The site on this ester cyclase posed a problem of mixed chemistry. Its strands and adjoining helices presented aliphatic and aromatic side chains among acidic and basic ones, so a binder had to cover nonpolar surface while accommodating charges of both signs.

Target sequence: MSESESVSIVRRWFEEGWNKNNSNLIDELFSPSFRAEGGLHGVIDRLGYKQYFEAVHIASPDINCKIIKFLDAGEYVVSTIISEGTHTGSVSGIEASGEFVSTKVVDVWYIADGKIIERRNAEFDRMGLKEKINQSVKFETEGLFSNPPNH

Starting minibinder, 94 residues: SKVKSVLNVTPEEVKALALELLSLVEKSKSKKMSKELRQEIKDFVKVVLGLEGLKEKKDEAEKILIEVGKTLDKKYRMRAFVTAAIILSYIEDQ

The predicted pose of the binder on its target:
């Protein structure tokens, strides 16, 4: 059974983009109107995503995405991958830690007209939910913990 | 080396996500979503809220995600997909 065009686009992004350090593929596969949630930095556009991609490859030149599965829901694709890499490069003022990281990543991709339009990372959504729960407990220390260690 | 997981969903979080999924379905006025599918989603949410028998519901969760993608109003779809994908990931880890 052949996979859908949408799944093929996302597969190619991981296998030919991330795994081969090919940032030019972003220009081919992603819409000029592309938006991704950038975790702690909010929503980023296609240029921001390319800059993020390049920074990650400086920090972890050995990064590799192992595809676990895709769920094909037409214009929406859910990807489950294991992202692995070693932090051997210093970038953005952060010294290389030497740490090996292996992380399960779940993303939802919206594809239309043969282009990736939007990506949402499951961790970002979970972090937002955690903040709503914490607000009901009224733990207001955001000013006191502007640079909390996490990982 | 130490393996880290960024998607460690707690039981409290998965319950909140199930309620959010139901809320999105209730807000959607899509006529493409049948009364039967709406009831199926409600029944699925009840199972998630009970936290028992979840791993037997993996295939149902996948089916619901796909049908939501075909039938929910477009303005709610991405949020519903993210919500359902996290619930599914939780189920798979059980």
């Amino acid at each position: 059974m052949s996979e859908s065009e949408s799944v093929s686009i996302v597969r190619r992004w991981f296998e030919e983009g991330w795994n081969k350090n090919n940032s030019n593929l972003i220009d081919e596969l992603f819409s000029p109107s592309f938006r991704a949630e950038g975790g702690l930095h909010g929503v980023i556009d296609r240029l921001g995503y390319k800059q993020y991609f390049e920074a990650v490859h400086i920090a972890s030149p050995d990064i590799n995405c192992k595809i676990i599965k895709f769920l094909d829901a037409g214009e929406y694709v859910v990807s489950t991958i294991i992202s692995e890499g070693t932090h051997t490069g210093s970038v953005s003022g952060i010294e290389a830690s030497g740490e090996f990281v292996s992380t399960k990543v779940v993303d939802v991709w919206y594809i239309a007209d043969g282009k990736i339009i939007e990506r949402r990372n499951a961790e970002f959504d979970r972090m937002g939910l955690k903040e709503k729960i914490n607000q009901s407990v009224k733990f207001e220390t955001e000013g006191l913990f502007s640079n909390p260690p996490n990982h | 080396s130490k393996v880290k997981s960024v998607l460690n969903v707690t039981p409290e979080e998965v319950k909140a996500l199930a309620l959010e999924l139901l809320s999105l379905v209730e807000k959607s006025k899509s006529k493409k979503m049948s009364k039967e599918l709406r009831q199926e989603i409600k029944d699925f949410v009840k199972v998630v809220l009970g936290l028992e028998g979840l791993k037997e519901k993996k295939d149902e969760a996948e089916k619901i995600l796909i049908e939501v993608g075909k039938t929910l109003d477009k303005k709610y779809r991405m949020r519903a997909f993210v919500t359902a994908a996290i619930i599914l990931s939780y189920i798979e880890d059980q």

Every structure and binding effect described here was computed rather than measured. In the starting model, binder helices 3 and 4 lay across the target strands, while the N-terminal loop and helix 1 reached toward target R126 and L129. Each candidate was ranked against the parent sequence, meaning the best design up to that point. Mutated positions always refer to the binder.

## Candidate 1

The mutations were L to H at position 7, A to V at position 16 and V to N at position 82. Originally, L7 contacted target V106 and A122, A16 grazed target L129, and V82 met target V108, R120 and D125.

This variant was predicted to lose much of its affinity. V16 reached target L129 and I133, but H7 kept only target V106 and N82 only target R120. Polar groups probably suited these nonpolar contacts poorly.

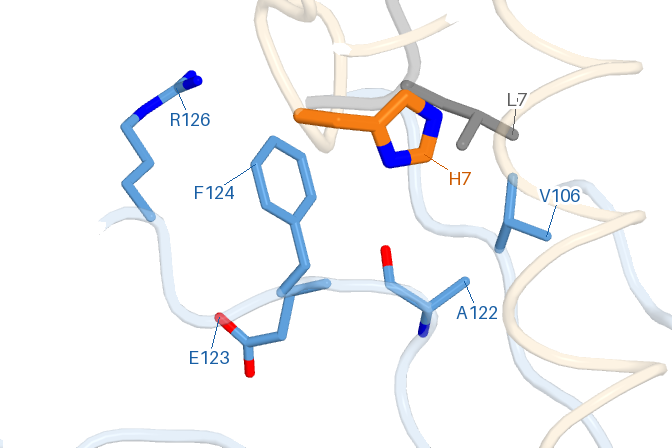
L to H at position 7 (old side chain gray, new orange), with target V106, A122 and F124 in blue. Only one of the repeated predictions is pictured each time, with dashes for its possible hydrogen bonds; the description keeps to bonds found in a majority of the models.

## Candidate 2

This candidate combined E to D at position 13, I to V at position 66 and E to R at position 92. E13 had contacted target R126 and L129, I66 had rested on target A73, and E92 had paired with target K69.

As a result, computed affinity decreased sharply. D13 formed salt bridges with target R126 and K130, and V66 made only marginal contact. R92 hydrogen-bonded to target T80 but brought positive charge beside target K69, a likely penalty.

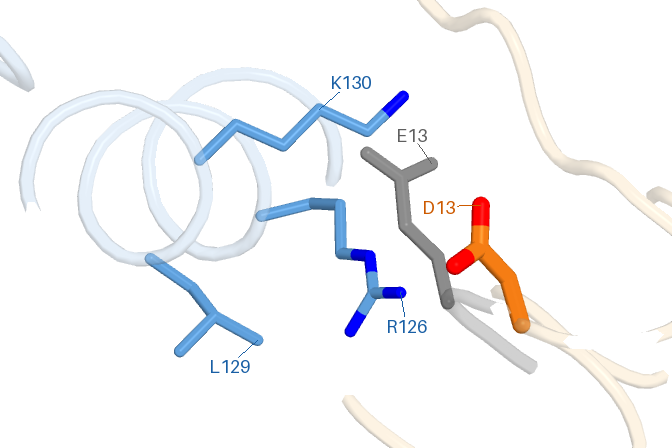
E to D at position 13, with target R126, L129 and K130.

## Candidate 3

The mutations were V to Q at position 9, I to F at position 86 and L to Y at position 88. I86 had contacted target A122 and D125, whereas V9 and L88 were peripheral.

This binder was predicted to bind far more weakly than the parent sequence. Q9 and Y88 hydrogen-bonded to target R126 and K69, respectively, and F86 met target V106 and A122. The binder shifted, however, perhaps to accommodate the larger rings, and earlier polar bonds to target R126 broke.

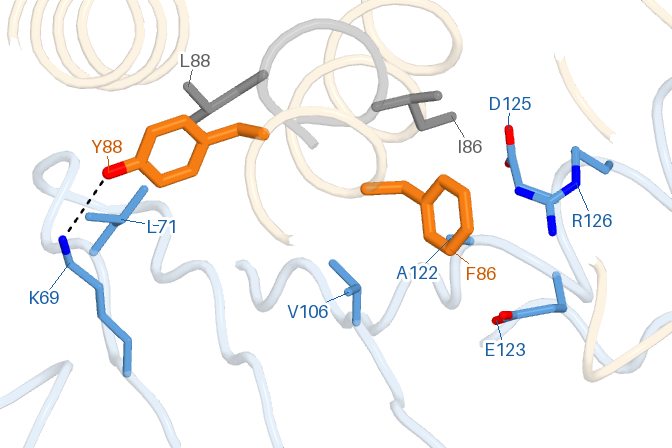
I to F at position 86 and L to Y at position 88, with target K69, L71, V106 and A122.

## Candidate 4

K to D at position 58 accompanied M to Y at position 78 and V to E at position 82. K58 had lain near target K69, M78 against target Y76, V108, E118 and R120, and V82 between target V108 and D125.

In the model, the interface weakened severely, leaving no reliable binding mode. An acid beside target V108 and D125 was one plausible cause.

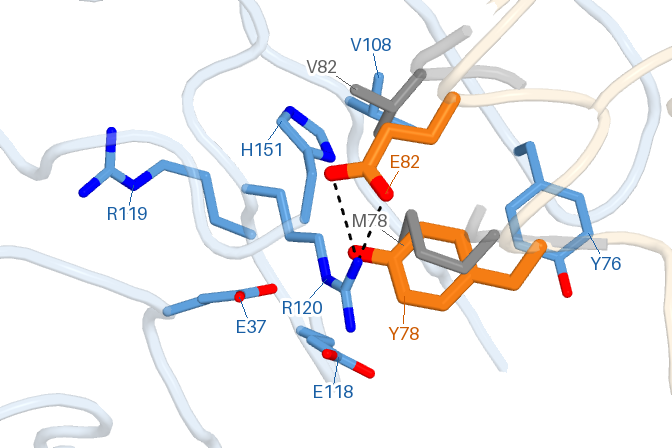
M to Y at position 78 and V to E at position 82, with target Y76, V108 and R120.

## Candidate 5

The mutations were V to E at position 6, E to W at position 13 and M to E at position 78. V6 had contacted target T103 and R126, E13 had paired with target R126, and M78 had spanned target Y76, V108 and E118.

Predicted binding was much worse. E6 met target T103 and E123, and W13 lay against target R126 and K130. E78 lost target V108 and approached target E37 and E118, suggesting repulsion.

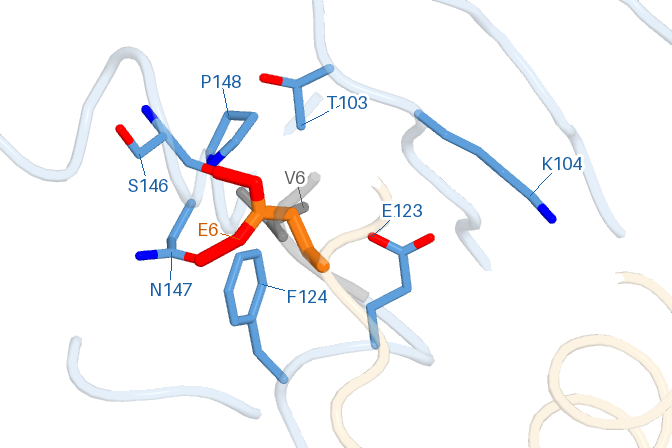
V to E at position 6, with target T103, K104 and E123.

## Candidate 6

Helix 4 received A to F at position 85 and E to Q at position 92. A85 had contacted target V78, and E92 target K69.

Relative to the parent sequence, the pair seemed to disfavor complex formation in the model. F85 covered target L71 and V78, but binder L65 lost the latter, and Q92 made no stable contact. Crowding or the missing salt bridge could have been responsible.

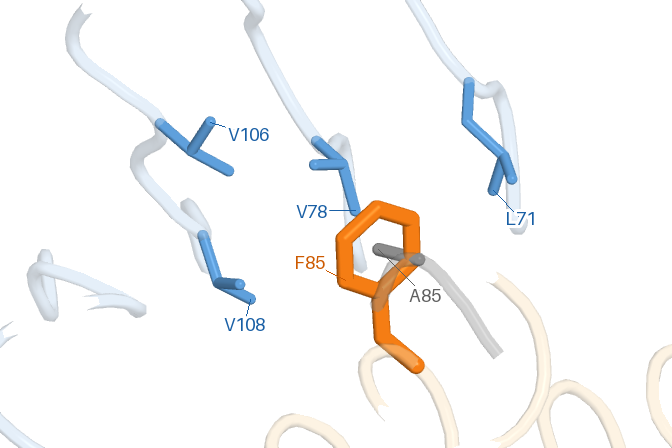
A to F at position 85, with target L71 and V78.

## Candidate 7

The N-terminal loop received V to K at position 3 and N to G at position 8. V3 had touched target S102, and the N8 backbone had hydrogen-bonded to target R126.

The variant roughly kept its predicted affinity and was not carried forward. Both contacts became marginal, suggesting that neither was essential.

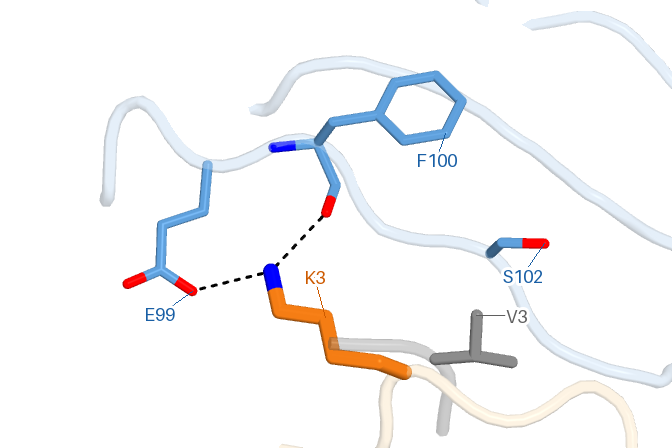
V to K at position 3, with target E99, F100 and S102.

## Candidate 8

The mutations were V to A at position 6, N to G at position 8 and K to P at position 74. The V6 and N8 backbones had bonded to target R126, and K74 had paired with target E75.

Computed affinity held, and the parent sequence was retained. A6 met target K104, G8 kept the backbone bond, and P74 grazed target Y76. The salt bridge to target E75 appeared dispensable.

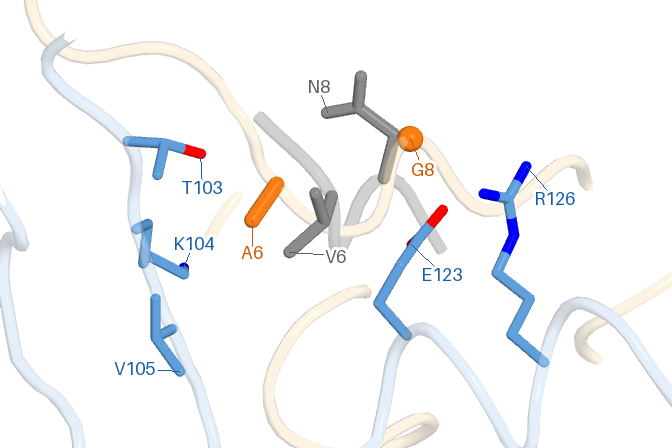
V to A at position 6 and N to G at position 8, with target T103, K104 and R126.

## Candidate 9

This candidate carried F to Q at position 81, V to R at position 82 and E to S at position 92. F81 had covered target A73, Y76 and V108, V82 had shared target V108, and E92 had paired with target K69.

It was predicted to bind far more weakly than the parent sequence and could not be placed reliably. Losing central nonpolar packing together with a salt bridge was the likely reason.

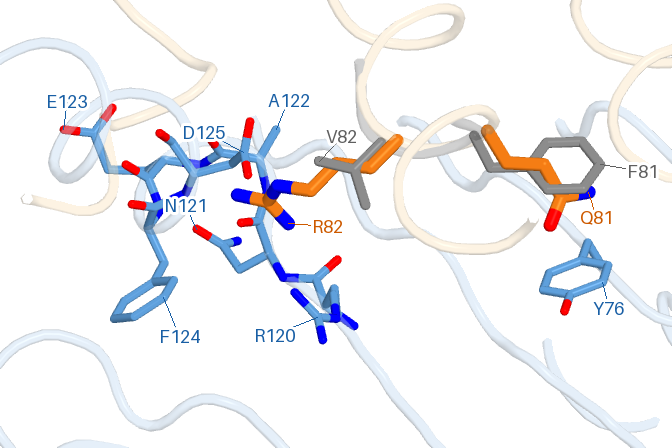
F to Q at position 81 and V to R at position 82, superimposed on the parent pose, with target Y76, R120 and D125.

## Candidate 10

The mutations were E to P at position 13, R to M at position 79 and I to V at position 86. E13 had paired with target R126, R79 with target D125 beside target R120, and I86 had touched target A122 and D125.

The modelled interface remained about as strong, and the parent sequence stood. P13 and M79 made only glancing contacts, while V86 met target A122 and R126. Relief of repulsion from target R120 may have offset the lost salt bridges.

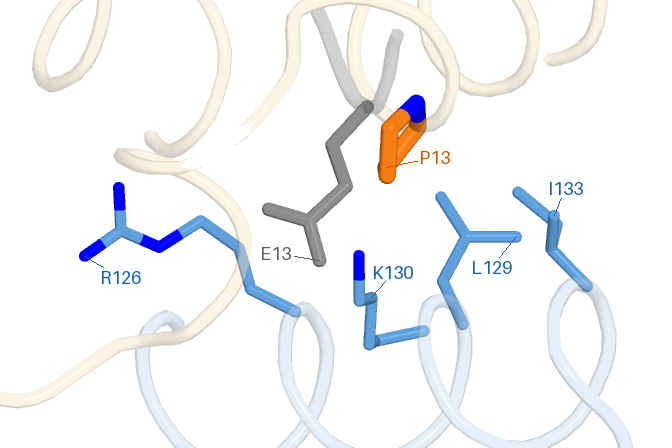
E to P at position 13, with target R126, L129 and I133.

## Candidate 11

L to F at position 17 joined I to H at position 66 and E to R at position 92. The original residues had contacted target L129, A73 and K69, respectively.

Predicted binding was much worse, and no dependable arrangement emerged. Charge reversal near target K69, shared with candidate 2, was a plausible contributor.

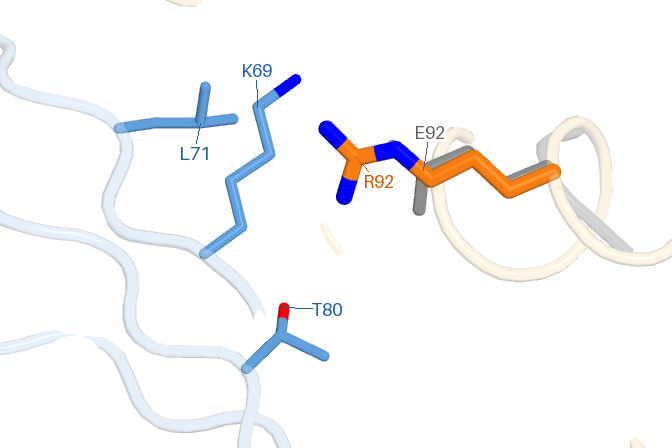
E to R at position 92, with target K69, L71 and T80.

## Candidate 12

The mutations were E to L at position 13 and M to L at position 78. E13 had contacted target R126 and L129, and M78 target Y76, V108, E118 and R120.

Together they seemed to disfavor the modelled complex. L13 disengaged, and L78 lost target V108 and E118. Branched leucine probably lacked the reach of methionine.

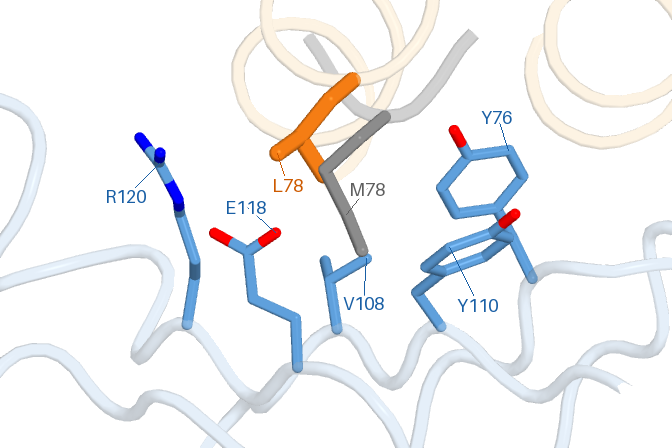
M to L at position 78, with target Y76, V108, E118 and R120.

## Candidate 13

Helix 4 received M to S at position 78, I to R at position 86 and S to E at position 89. M78 had covered the patch around target V108, I86 had touched target A122 and D125, and S89 had hydrogen-bonded to target K104.

The variant lost predicted affinity. R86 and E89 formed salt bridges with target D125 and K104, respectively, but binder R79 lost its own, and S78 retained only target Y76. The new pairs apparently could not compensate.

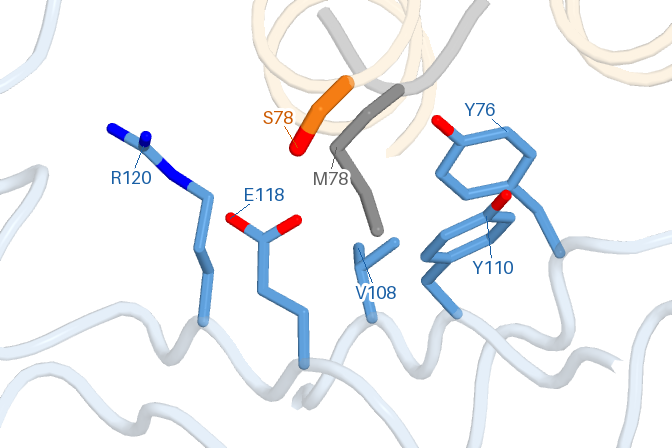
M to S at position 78, with target Y76, V108 and R120.

## Candidate 14

The mutations were K to Y at position 74 and M to V at position 78. K74 had paired with target E75, and M78 had extended from target Y76 to V108 and E118.

Computed affinity decreased. Y74 reached target Y110, but V78 of the binder kept only target Y76 and R120, again suggesting insufficient reach.

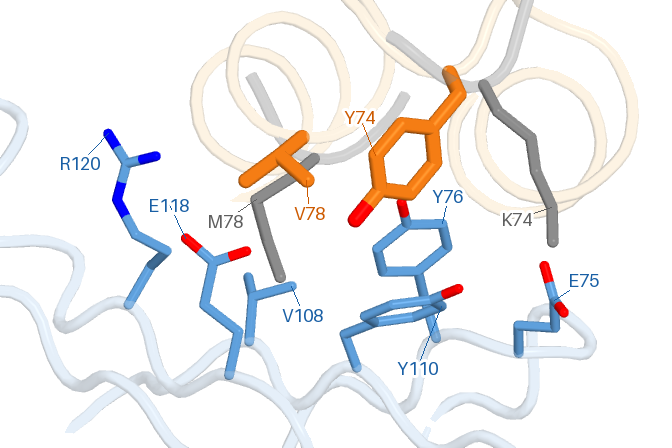
K to Y at position 74 and M to V at position 78, with target E75, Y76 and Y110.

## Candidate 15

The starting design, still the parent sequence, received V to G at position 6, E to K at position 26 and I to V at position 64. Only V6 had steadily contacted the target, at T103 and R126.

This binder was predicted to bind more strongly and became the parent sequence. G6 merely skimmed the target, and K26 and V64 made no stable contact, so the contacts did not explain the gain.

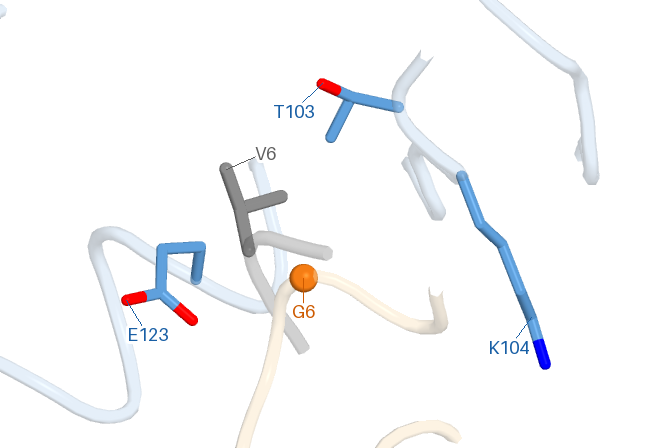
V to G at position 6, with target T103, K104 and E123.

## Candidate 16

The mutations were E to D at position 62, F to Y at position 81 and E to R at position 92. Both glutamates had paired with target K69, and F81 had lain among target A73, Y76 and V108.

The model indicated a greatly weakened interface without a credible pose, and the parent sequence was retained. Disrupted pairing with target K69 or burial of the tyrosine hydroxyl may have contributed.

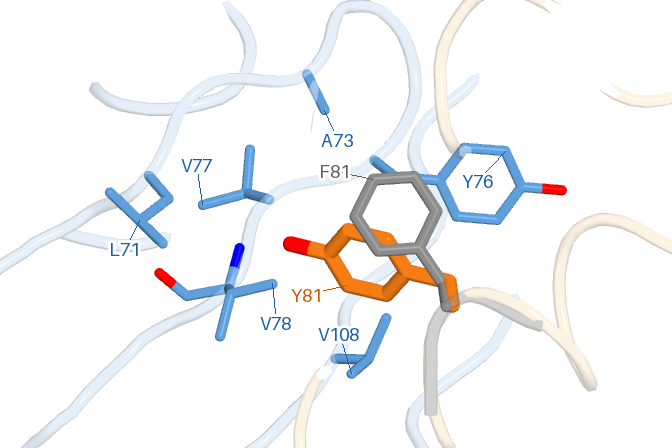
F to Y at position 81, superimposed on the parent pose, with target A73, Y76 and V108.

## Candidate 17

K to M at position 2 was combined with L to Y at position 17. K2 had touched target V101, and L17, in helix 1, target L129.

Predicted binding was better, and both mutations were carried forward. M2 met target F100. Y17 lay against target D125, R126 and L129, hydrogen-bonding to D125 and to the backbone of D125 and R126. Tyrosine plausibly suited this mixed surface by offering both a ring and a hydroxyl, although its effect was not isolated.

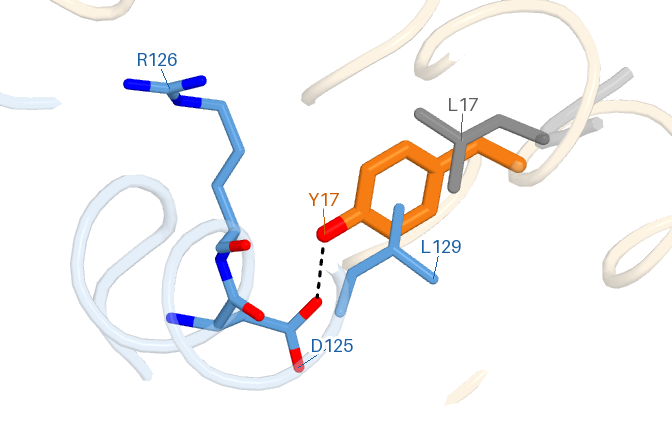
L to Y at position 17, with target D125, R126 and L129.

## Candidate 18

The mutations were M to K at position 2, a reversion, and L to V at position 65. M2 had contacted target F100, and L65, in helix 3, target L71 and V78.

Relative to the parent sequence, the pair seemed to favor the modelled complex and was adopted. K2 now formed a salt bridge with target E99. V65 kept target L71, while binder F81 gained target V77 and V78. Either the charge pair or extra room for the ring could have helped.

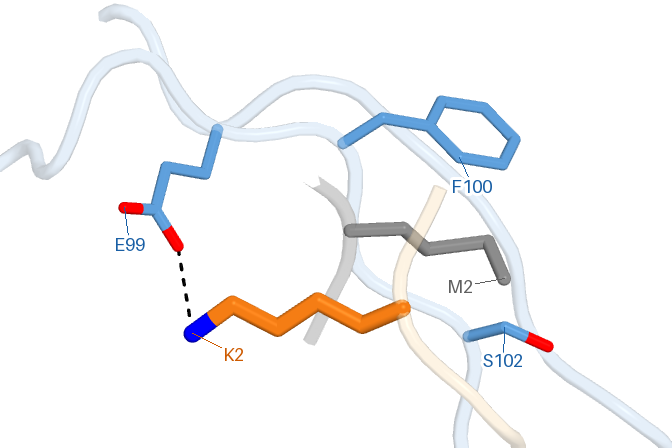
M to K at position 2, with target E99, F100 and S102.

## Final design and target preferences

Candidate 18 was the best design overall, with predicted binding far better than at the start. It retained G6, Y17, K26, V64 and V65 as mutations.

Final sequence: SKVKSGLNVTPEEVKAYALELLSLVKKSKSKKMSKELRQEIKDFVKVVLGLEGLKEKKDEAEKVVIEVGKTLDKKYRMRAFVTAAIILSYIEDQ

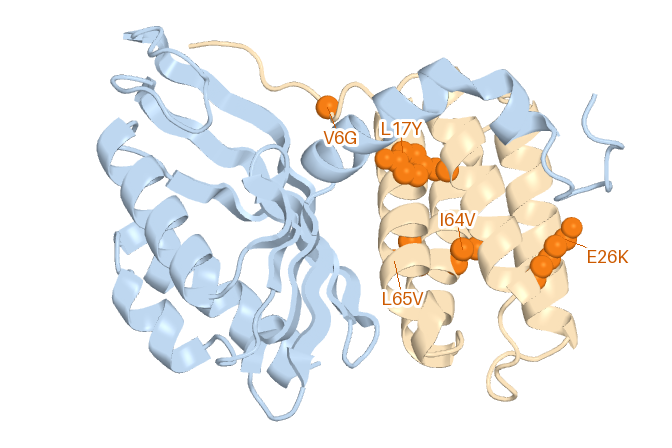
The final complex, with the target pale blue, the binder pale orange and side chains that differ from the start as orange spheres.

Because mutations came in groups, preferences at single positions remained inferences. The predictions favored a nonpolar center on binder helix 4: long, flexible M78, aromatic F81 and compact V82 around target Y76 and V108, with small A85 alongside. Around it they favored acidic E62 and E92 facing target K69, Y17 against target D125 and L129, and K2 near target E99 in combination with V65. Binder positions 3, 6 and 8 appeared more tolerant.

The predictions argued against branched, short or acidic replacements at position 78, polar residues at positions 81 and 82, and added rings at positions 85, 86 and 88. Every candidate that gave up E92 also ranked lower, and arginine there always accompanied a large predicted loss.